The binder covered a patch of a DUF6968 family protein from Nocardia xishanensis where a helix, neighbouring strands and several loops meet, offering a mix of aromatic and aliphatic side chains, small polar groups and exposed backbone. The starting design was a 92-residue minibinder that laid two helices across this surface. The structures here were modelled rather than measured, so every effect on binding is a prediction too.

Target sequence (possibly one domain of the full protein): MSAIPGGVIASKGVAGDGREMFIEVDRPAEVDGGARCGFRIDGRGEWSVPGVDGLAALYAALLRVGELLAQAKAAAGHIRFAGPAERGVPMSAVEEAVIGVDGIVAGRAFEFDGREHTVWIGRPFAHENGSIMLCPFVVDDREQAVASGWDGIGALLTALRMISAWLCLPEDWPLTCPPLRADTTST

Starting binder: MTEEEKKEEYEERFELYSKYNLNELAKDFKKDKRAKRAYLRFVKVVLEENEELFKKYPELLDYFEEILKELVGEDEDVKEILKDYKEKIRKR

The two are predicted to dock like this:
Amino acid sequence: MSAIPGGVIASKGVAGDGREMFIEVDRPAEVDGGARCGFRIDGRGEWSVPGVDGLAALYAALLRVGELLAQAKAAAGHIRFAGPAERGVPMSAVEEAVIGVDGIVAGRAFEFDGREHTVWIGRPFAHENGSIMLCPFVVDDREQAVASGWDGIGALLTALRMISAWLCLPEDWPLTCPPLRADTTST
Amino acid sequence: MTEEEKKEEYEERFELYSKYNLNELAKDFKKDKRAKRAYLRFVKVVLEENEELFKKYPELLDYFEEILKELVGEDEDVKEILKDYKEKIRKR
């Protein structure tokens, strides 16, 4: 269907079942009654995972990727960055995800423990000096922070886990603490 | 790539990976209970996410411990987390 350039926000290459697999995760998309997050594993199929919003759909998709990798016994595979990553060769997509709202992947305004919070997570990008991926995120009025991962999928998951840790949220956030009844957002 | 080259690659990448994830939390570690809680929670995440790597390159776990000492100094909760983890991965 649509393998839209710019629709993929993270990818990972792993070895499993005697061959390599390439995983791509798409930007979550709003749909009637929530959101969906698509992903594909080259040579294996495509999936679409629902959630109450983009964050929930994204997280659920990342969990599903993990399940499928475990089933293929690919968990022992090495980590790959989006696209070829080489030692000693600069990689730079830094400016794209650090600047502006165009790099925002998903967000949520929600209440926990009597306090309101607003969080945003951005598109992963390659670290300029190394072979890791970075994922920007924002919690409330704090300055933008950056999580890291061995690849874009890992960086996204780490960003979600850092938000959860920073706010002391339940371990299953963002599947819990649903978005506030929005007055301006999802239409 | 040789085993030694892979190990060196992981050490370089792991240092960058760890410090990016922990530096901001480490700044408030001693003066903010929530920052300390988040730091410790994330230390556990790093350990879980990299278990296979630590099993293959045990020296990298020692290196991670050195990074944690650099960031927050000696801390009994960090030591306990690492002790429990080392016992876990050593056991079959």

At the outset, the binder's first helix ran along the target's Ser148 strand and the loops bearing His127, Ile132 and Trp150. Its second helix lay against the target helix that includes Thr158 through Leu167. Each variant was made from the working design, meaning the best one up to that point, and compared with it. All mutations are in the binder.

With p.Leu25Phe, predicted affinity increased. Leu25, on the first helix, had touched the target's Trp166, and the phenylalanine kept that contact while also reaching Met162. Nearby, binder Glu24 picked up target Ala145 and binder Ala35 met Trp166, although binder Arg41 lost its hydrogen bond to the backbone of target Leu169. A broad, nonpolar ring probably covered the methionine and tryptophan better than leucine could. This variant became the working design.

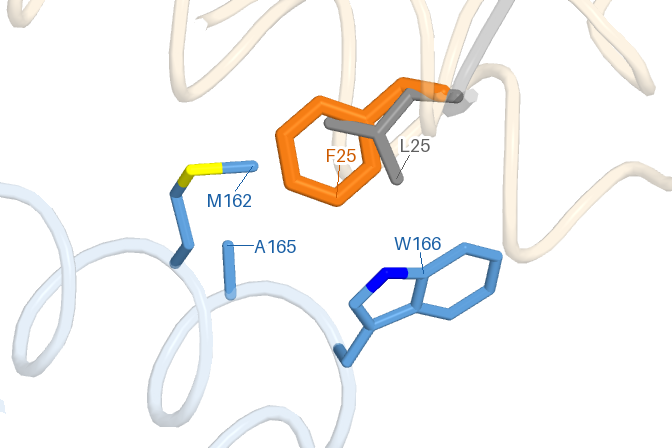
The p.Leu25Phe site, with the old side chain in gray, the new one in orange, and target Met162, Ala165 and Trp166 in blue. Only one of the repeated predictions is pictured each time, with dashes for its possible hydrogen bonds; the description keeps to bonds found in a majority of the models.

The pair p.Tyr10Phe/p.Asn21Phe ranked lower and was dropped. Both sites are on the first helix, and position 10 made no steady target contact with either ring. Asn21, however, had been hydrogen bonded to target Ser148, including its backbone. Phenylalanine cannot make such bonds, and it lay against target Phe137, Met162 and Trp166 instead. The binder shifted, losing contacts with target Ser131, Thr158 and Ala165. Removal of the asparagine is the likelier cause, but this variant did not separate the two mutations.

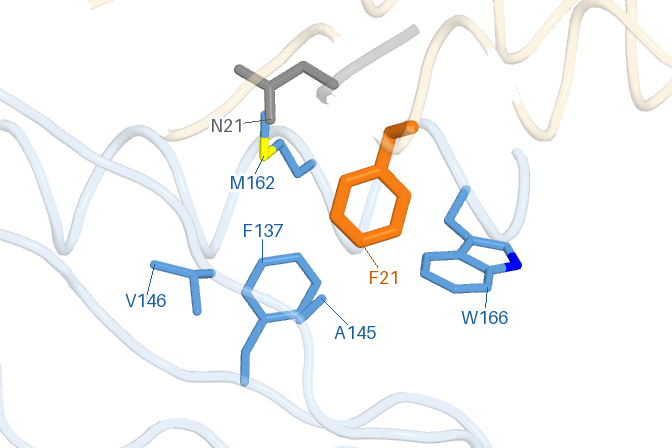
The p.Asn21Phe site, with the old binder overlaid on the new pose, near target Phe137, Met162 and Trp166.

Predicted affinity stayed about level with p.Glu9Tyr. The glutamate, early in the first helix, had no lasting contact with the target, whereas the tyrosine reached target Phe81. Aromatic rings often pair well, but this peripheral contact apparently added little, and Glu9 stayed.

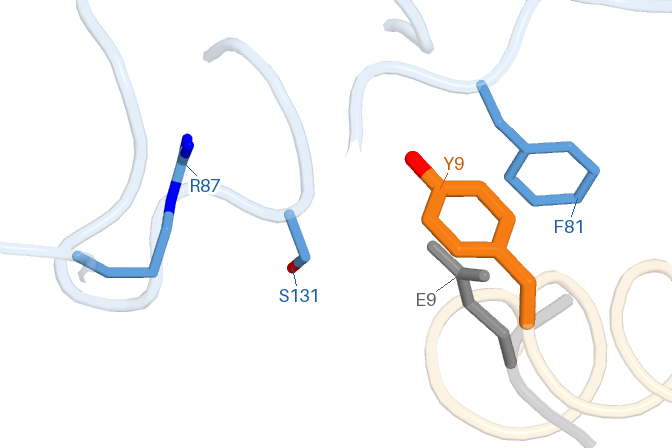
The p.Glu9Tyr site beside target Phe81, Arg87 and Ser131.

The mutation p.Arg13Ile was predicted to be harmless, though no improvement. One turn further along the helix, Arg13 had rested against target Ser131 and Trp150 and donated a hydrogen bond to the Ser131 backbone. Isoleucine touched the same residues without the bond, while the pose moved and binder Glu24 left target Ala145. This suggested that neither the arginine's charge nor its hydrogen bond was essential. The working design was unchanged.

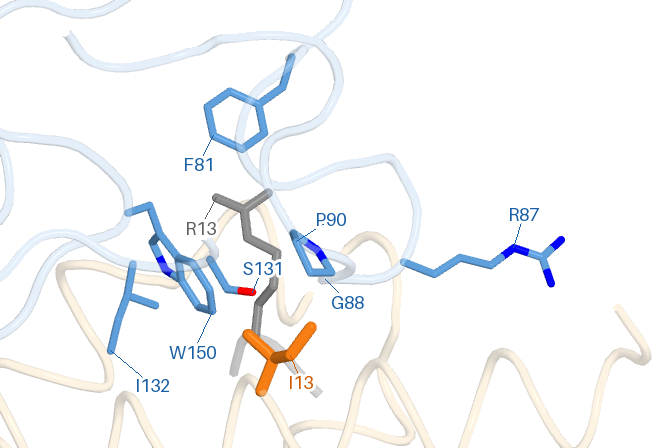
The p.Arg13Ile site among target Phe81, Ser131, Ile132 and Trp150.

On the second helix, p.Phe42Tyr made the binder less likely to bind, by the model, and was discarded. Phe42 had sat against Thr158, Arg161 and Met162 of the target helix. Tyrosine retained only Thr158, although binder Val45 now touched Arg161. The added hydroxyl makes the ring longer and needs a polar partner, so it plausibly fitted poorly against a methionine and the aliphatic stem of an arginine.

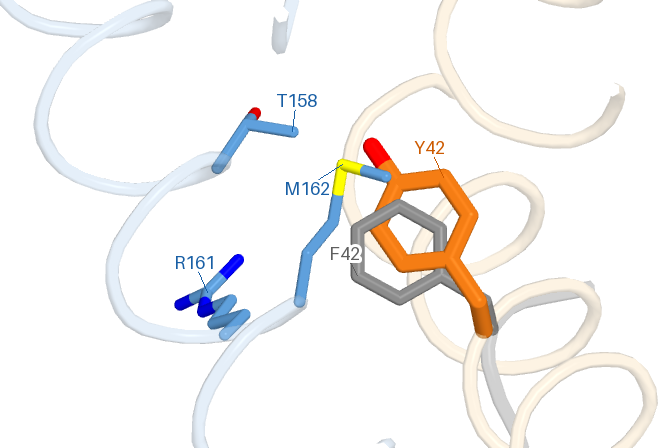
The p.Phe42Tyr site facing target Thr158, Arg161 and Met162.

Enlarging the ring at position 25 with p.Phe25Trp brought no clear predicted gain or loss. Tryptophan contacted target Met162 and Trp166 just as phenylalanine had, while binder Ala35 lost touch with Trp166. The site seemed to accept either aromatic residue, with nothing extra to offer the larger one, so Phe25 remained.

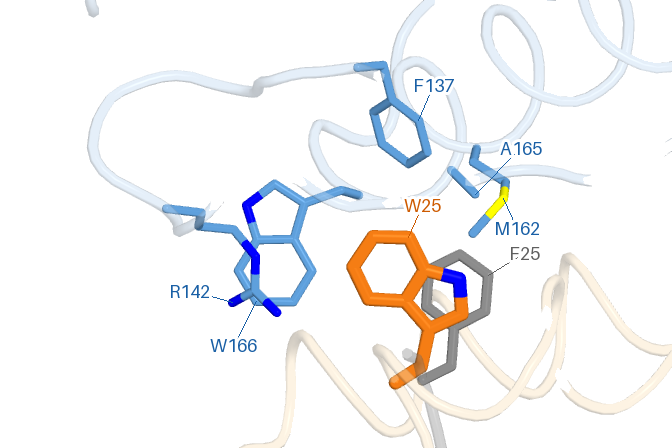
The p.Phe25Trp site near target Phe137, Met162, Ala165 and Trp166.

A variant carrying p.Arg41Trp ranked alongside the working design and was not adopted. From the second helix, Arg41 had hydrogen bonded to target Ser164 and leaned on Ala165. The tryptophan lost the bond and only grazed Ala165. That so different a side chain was tolerated implied that the arginine contributed less than its contacts suggested.

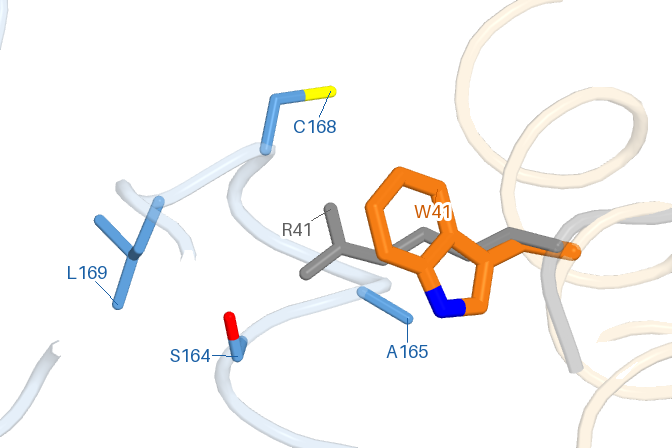
The p.Arg41Trp site next to target Ser164, Ala165, Cys168 and Leu169.

The single mutation p.Asn21Tyr produced a large predicted loss. The asparagine's hydrogen bonding to target Ser148 disappeared, and the tyrosine lay against Thr158 instead. The disturbance spread, as binder Phe25 lost target Met162 and binder Phe42 exchanged Thr158 for Ala165. A small amide can both donate and accept hydrogen bonds at the edge of a strand, while a bulky ring probably forfeited that pairing and crowded its neighbours. This agreed with the earlier Phe21 variant, now without a second mutation to confuse matters. Asn21 was retained.

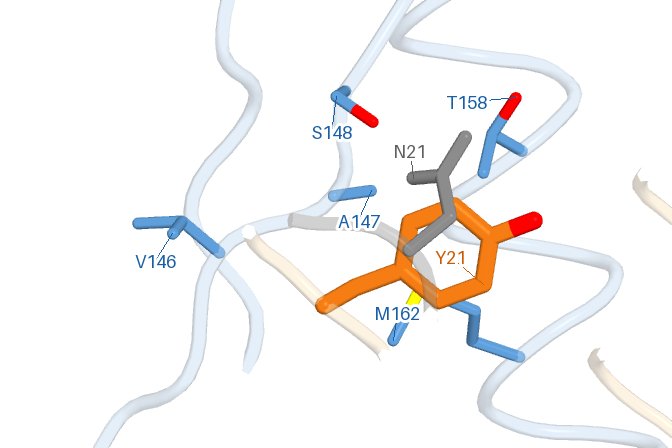
The p.Asn21Tyr site near target Ala147, Ser148, Thr158 and Met162.

The model found p.Leu53Met about neutral. Leu53, further along the second helix, had only brushed target Trp150, and the methionine made no consistent contact at all, although binder Tyr10 came to rest on Trp150. Exchanging one nonpolar side chain for another at this fringe position seemed to matter little, and the leucine stayed.

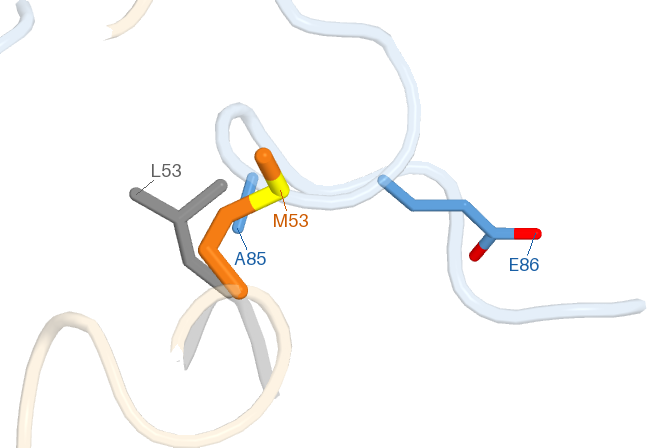
The p.Leu53Met site, with the old binder overlaid on the new pose, near target Ala85 and Glu86.

Putting a charge at the same position, with p.Leu53Lys, also left the ranking essentially unchanged. The lysine did lie against target Trp150, as its long carbon chain allows, and binder Phe25 gained target Ala165. Since leucine, methionine and lysine all fared alike, position 53 appeared to carry little of the interface. The mutation was not kept.

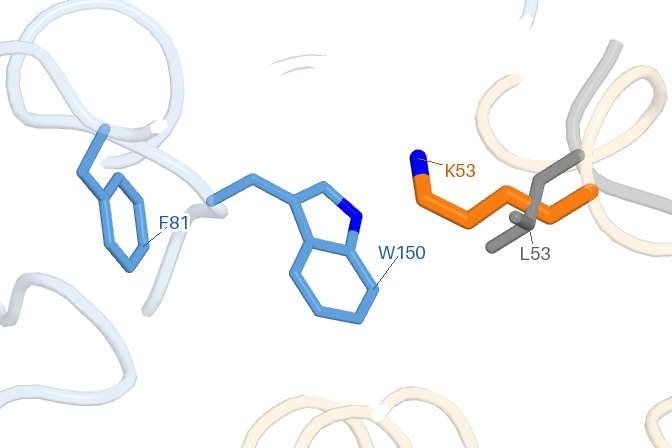
The p.Leu53Lys site beside target Phe81 and Trp150.

Shortening residue 41 through p.Arg41Asn had no appreciable effect on predicted affinity. The arginine's hydrogen bond to target Ser164 and its contact with Ala165 both went, and the asparagine found no steady partner. Binder Ala38 also lost target Ala165, and binder Phe42 lost Thr158. The contacts do not explain why these losses cost so little, but the result matched the tolerance seen with tryptophan. The working design kept Arg41.

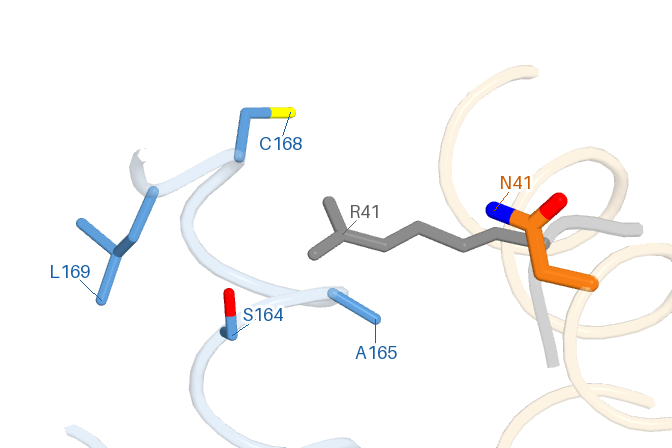
The p.Arg41Asn site next to target Ser164, Ala165, Cys168 and Leu169.

The charge reversal p.Glu52Lys was predicted to be neither helpful nor harmful. Glu52, on the second helix, had formed a salt bridge with target Lys73, and the replacement had no regular target contact. Salt bridges exposed to water often contribute little, which may have been the case here. Glu52 was left in place.

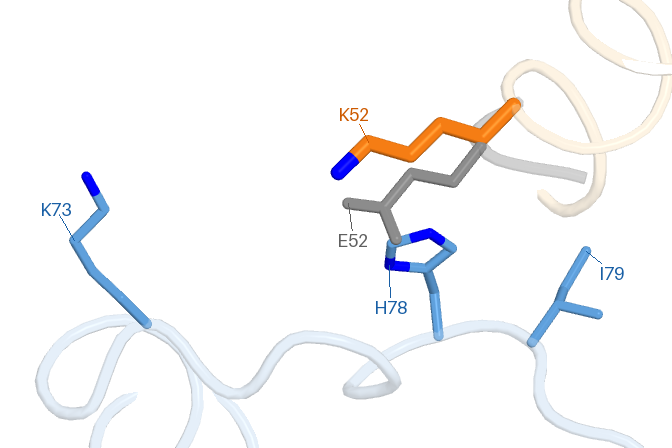
The p.Glu52Lys site near target Lys73, His78 and Ile79.

Together, p.Arg13Asn/p.Tyr17Leu made the binder more likely to bind, by the model. On the first helix, Asn13 gave up the arginine's hold on target Ser131, kept Trp150 and added Ile132. Leu17 preserved the tyrosine's contacts with target Ser148, Gly149 and Trp150 and also reached Ile132. Its hydrogen bond to Ser148 survived because that bond came from the binder's backbone. Elsewhere, binder Asn21 gained target Met162, binder Ala38 gained Trp166, and binder Arg41 recovered its bond to the Leu169 backbone, while binder Asn50 lost its bond to Trp150. The smaller side chains may have let the helix settle more snugly against the target's loops, but neither was tested alone, so the credit belonged to the pair. Both entered the working design.

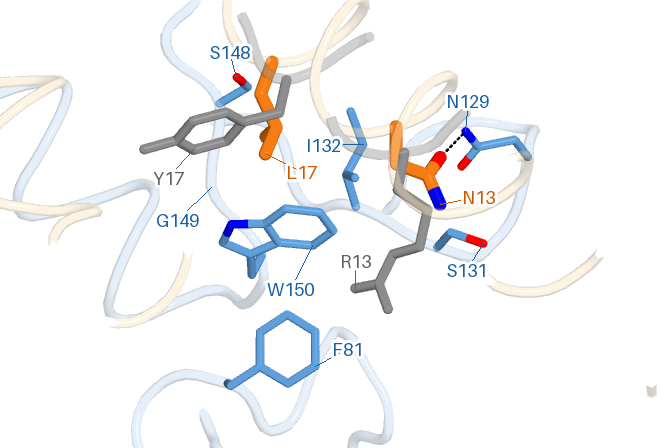
The p.Arg13Asn/p.Tyr17Leu sites among target Ser131, Ile132, Ser148, Gly149 and Trp150.

A predicted gain came from p.Phe42Met. The phenylalanine had by then been touching target Thr158, Arg161, Met162 and Ala165, and methionine kept all but Thr158. The pose shifted, bringing binder Glu24, Phe25 and Arg34 against target Trp166, Ala165 and Cys168, respectively. In exchange, binder Leu17 lost target Ile132, binder Asn21 lost Met162, and binder Glu24 lost a salt bridge to Arg142. Taken with the tyrosine result, this suggested a tight, nonpolar site where a flexible chain fitted better than a rigid ring, and a ring with a hydroxyl fitted worse still. Met42 was carried forward.

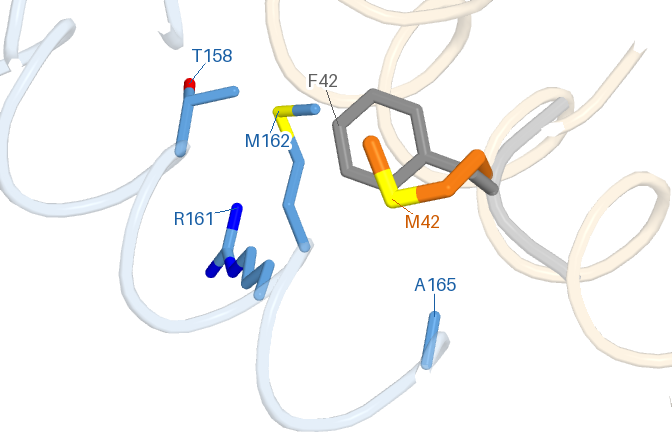
The p.Phe42Met site facing target Thr158, Arg161, Met162 and Ala165.

The conservative p.Arg41Lys ranked about the same as the working design. Lysine kept the positive charge and the contact with target Ala165, but not the hydrogen bonds to Ser164 and the Leu169 backbone. Binder Glu24 gained target Met162, while binder Tyr20 lost its bond to His127, and binder Phe25 and Arg34 lost Ala165 and Cys168. Once more the arginine's bonding looked dispensable, but with no predicted advantage to replacing it, Arg41 stayed.

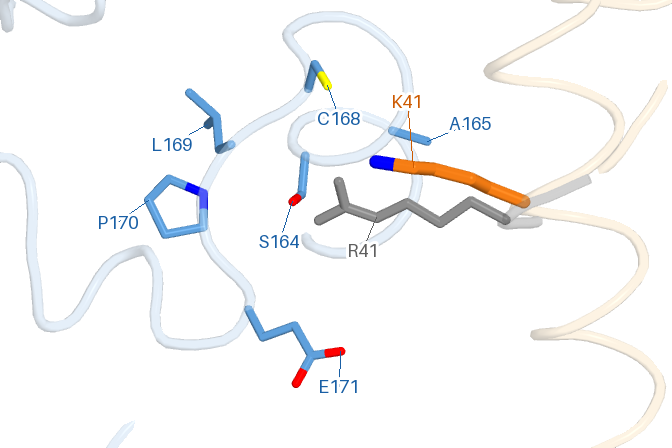
The p.Arg41Lys site near target Ser164, Ala165, Leu169 and Glu171.

With p.Tyr10Lys, predicted affinity hardly moved, and the mutation was set aside. Tyr10 now rested on target Trp150, and lysine did the same, so an aromatic ring did not seem necessary there. Binder Asn21 gained target Ala147 and Met162, and binder Glu24 regained its salt bridge to Arg142. Binder Tyr20, meanwhile, lost its bond to target His127 and its contacts with Ile132 and Ser148. These changes may have roughly cancelled.

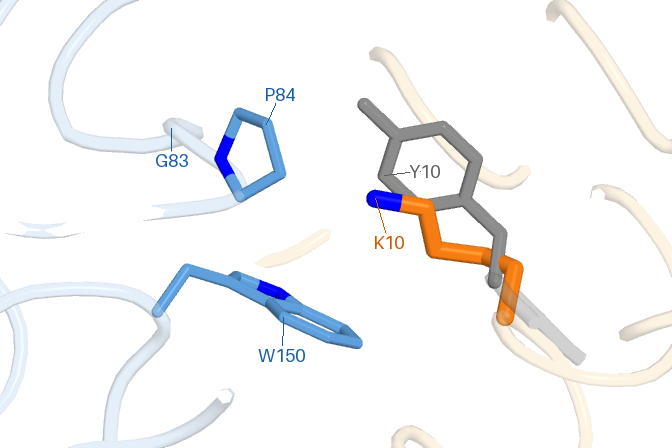
The p.Tyr10Lys site beside target Gly83, Pro84 and Trp150.

The best design overall was p.Arg13Asn/p.Tyr17Leu/p.Leu25Phe/p.Phe42Met. It ranked far higher than the starting binder, and its interface was predicted with confidence.

Final binder: MTEEEKKEEYEENFELLSKYNLNEFAKDFKKDKRAKRAYLRMVKVVLEENEELFKKYPELLDYFEEILKELVGEDEDVKEILKDYKEKIRKR

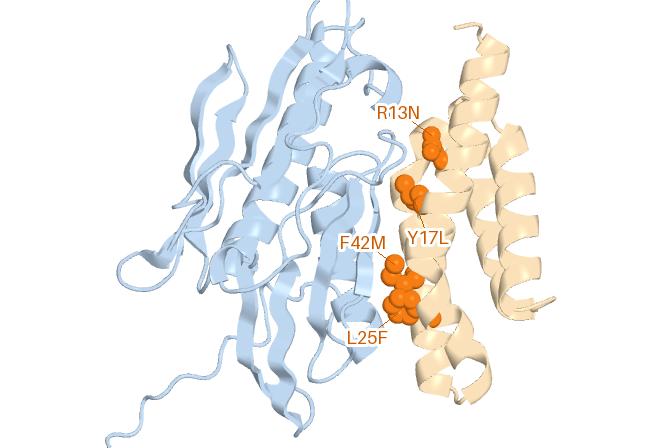
The whole final complex, with the target in pale blue, the binder in pale orange, and side chains that differ from the start as orange spheres.

For this target, the predictions favored a small polar anchor with well-fitted nonpolar side chains around it. The anchor was binder Asn21, hydrogen bonded to target Ser148. Binder position 25 did best with an aromatic ring over target Met162, Ala165 and Trp166, phenylalanine being enough, and position 42 with a flexible methionine against target Arg161, Met162 and Ala165. Around target Ile132 and Trp150, the model preferred the compact binder pair Asn13 and Leu17, with Asn13 also bonding to target Asn129 in the final complex. Binder Phe14, Leu16 and Tyr20 completed that side of the interface, but were never varied.

The things to avoid, by these predictions, were a bulky ring at binder position 21 and a tyrosine at 42. Binder positions 9, 10, 41, 52 and 53 tolerated the substitutions tried on their own without benefiting from them, so extra contacts or charges at those edges looked less valuable than a close fit at the centre.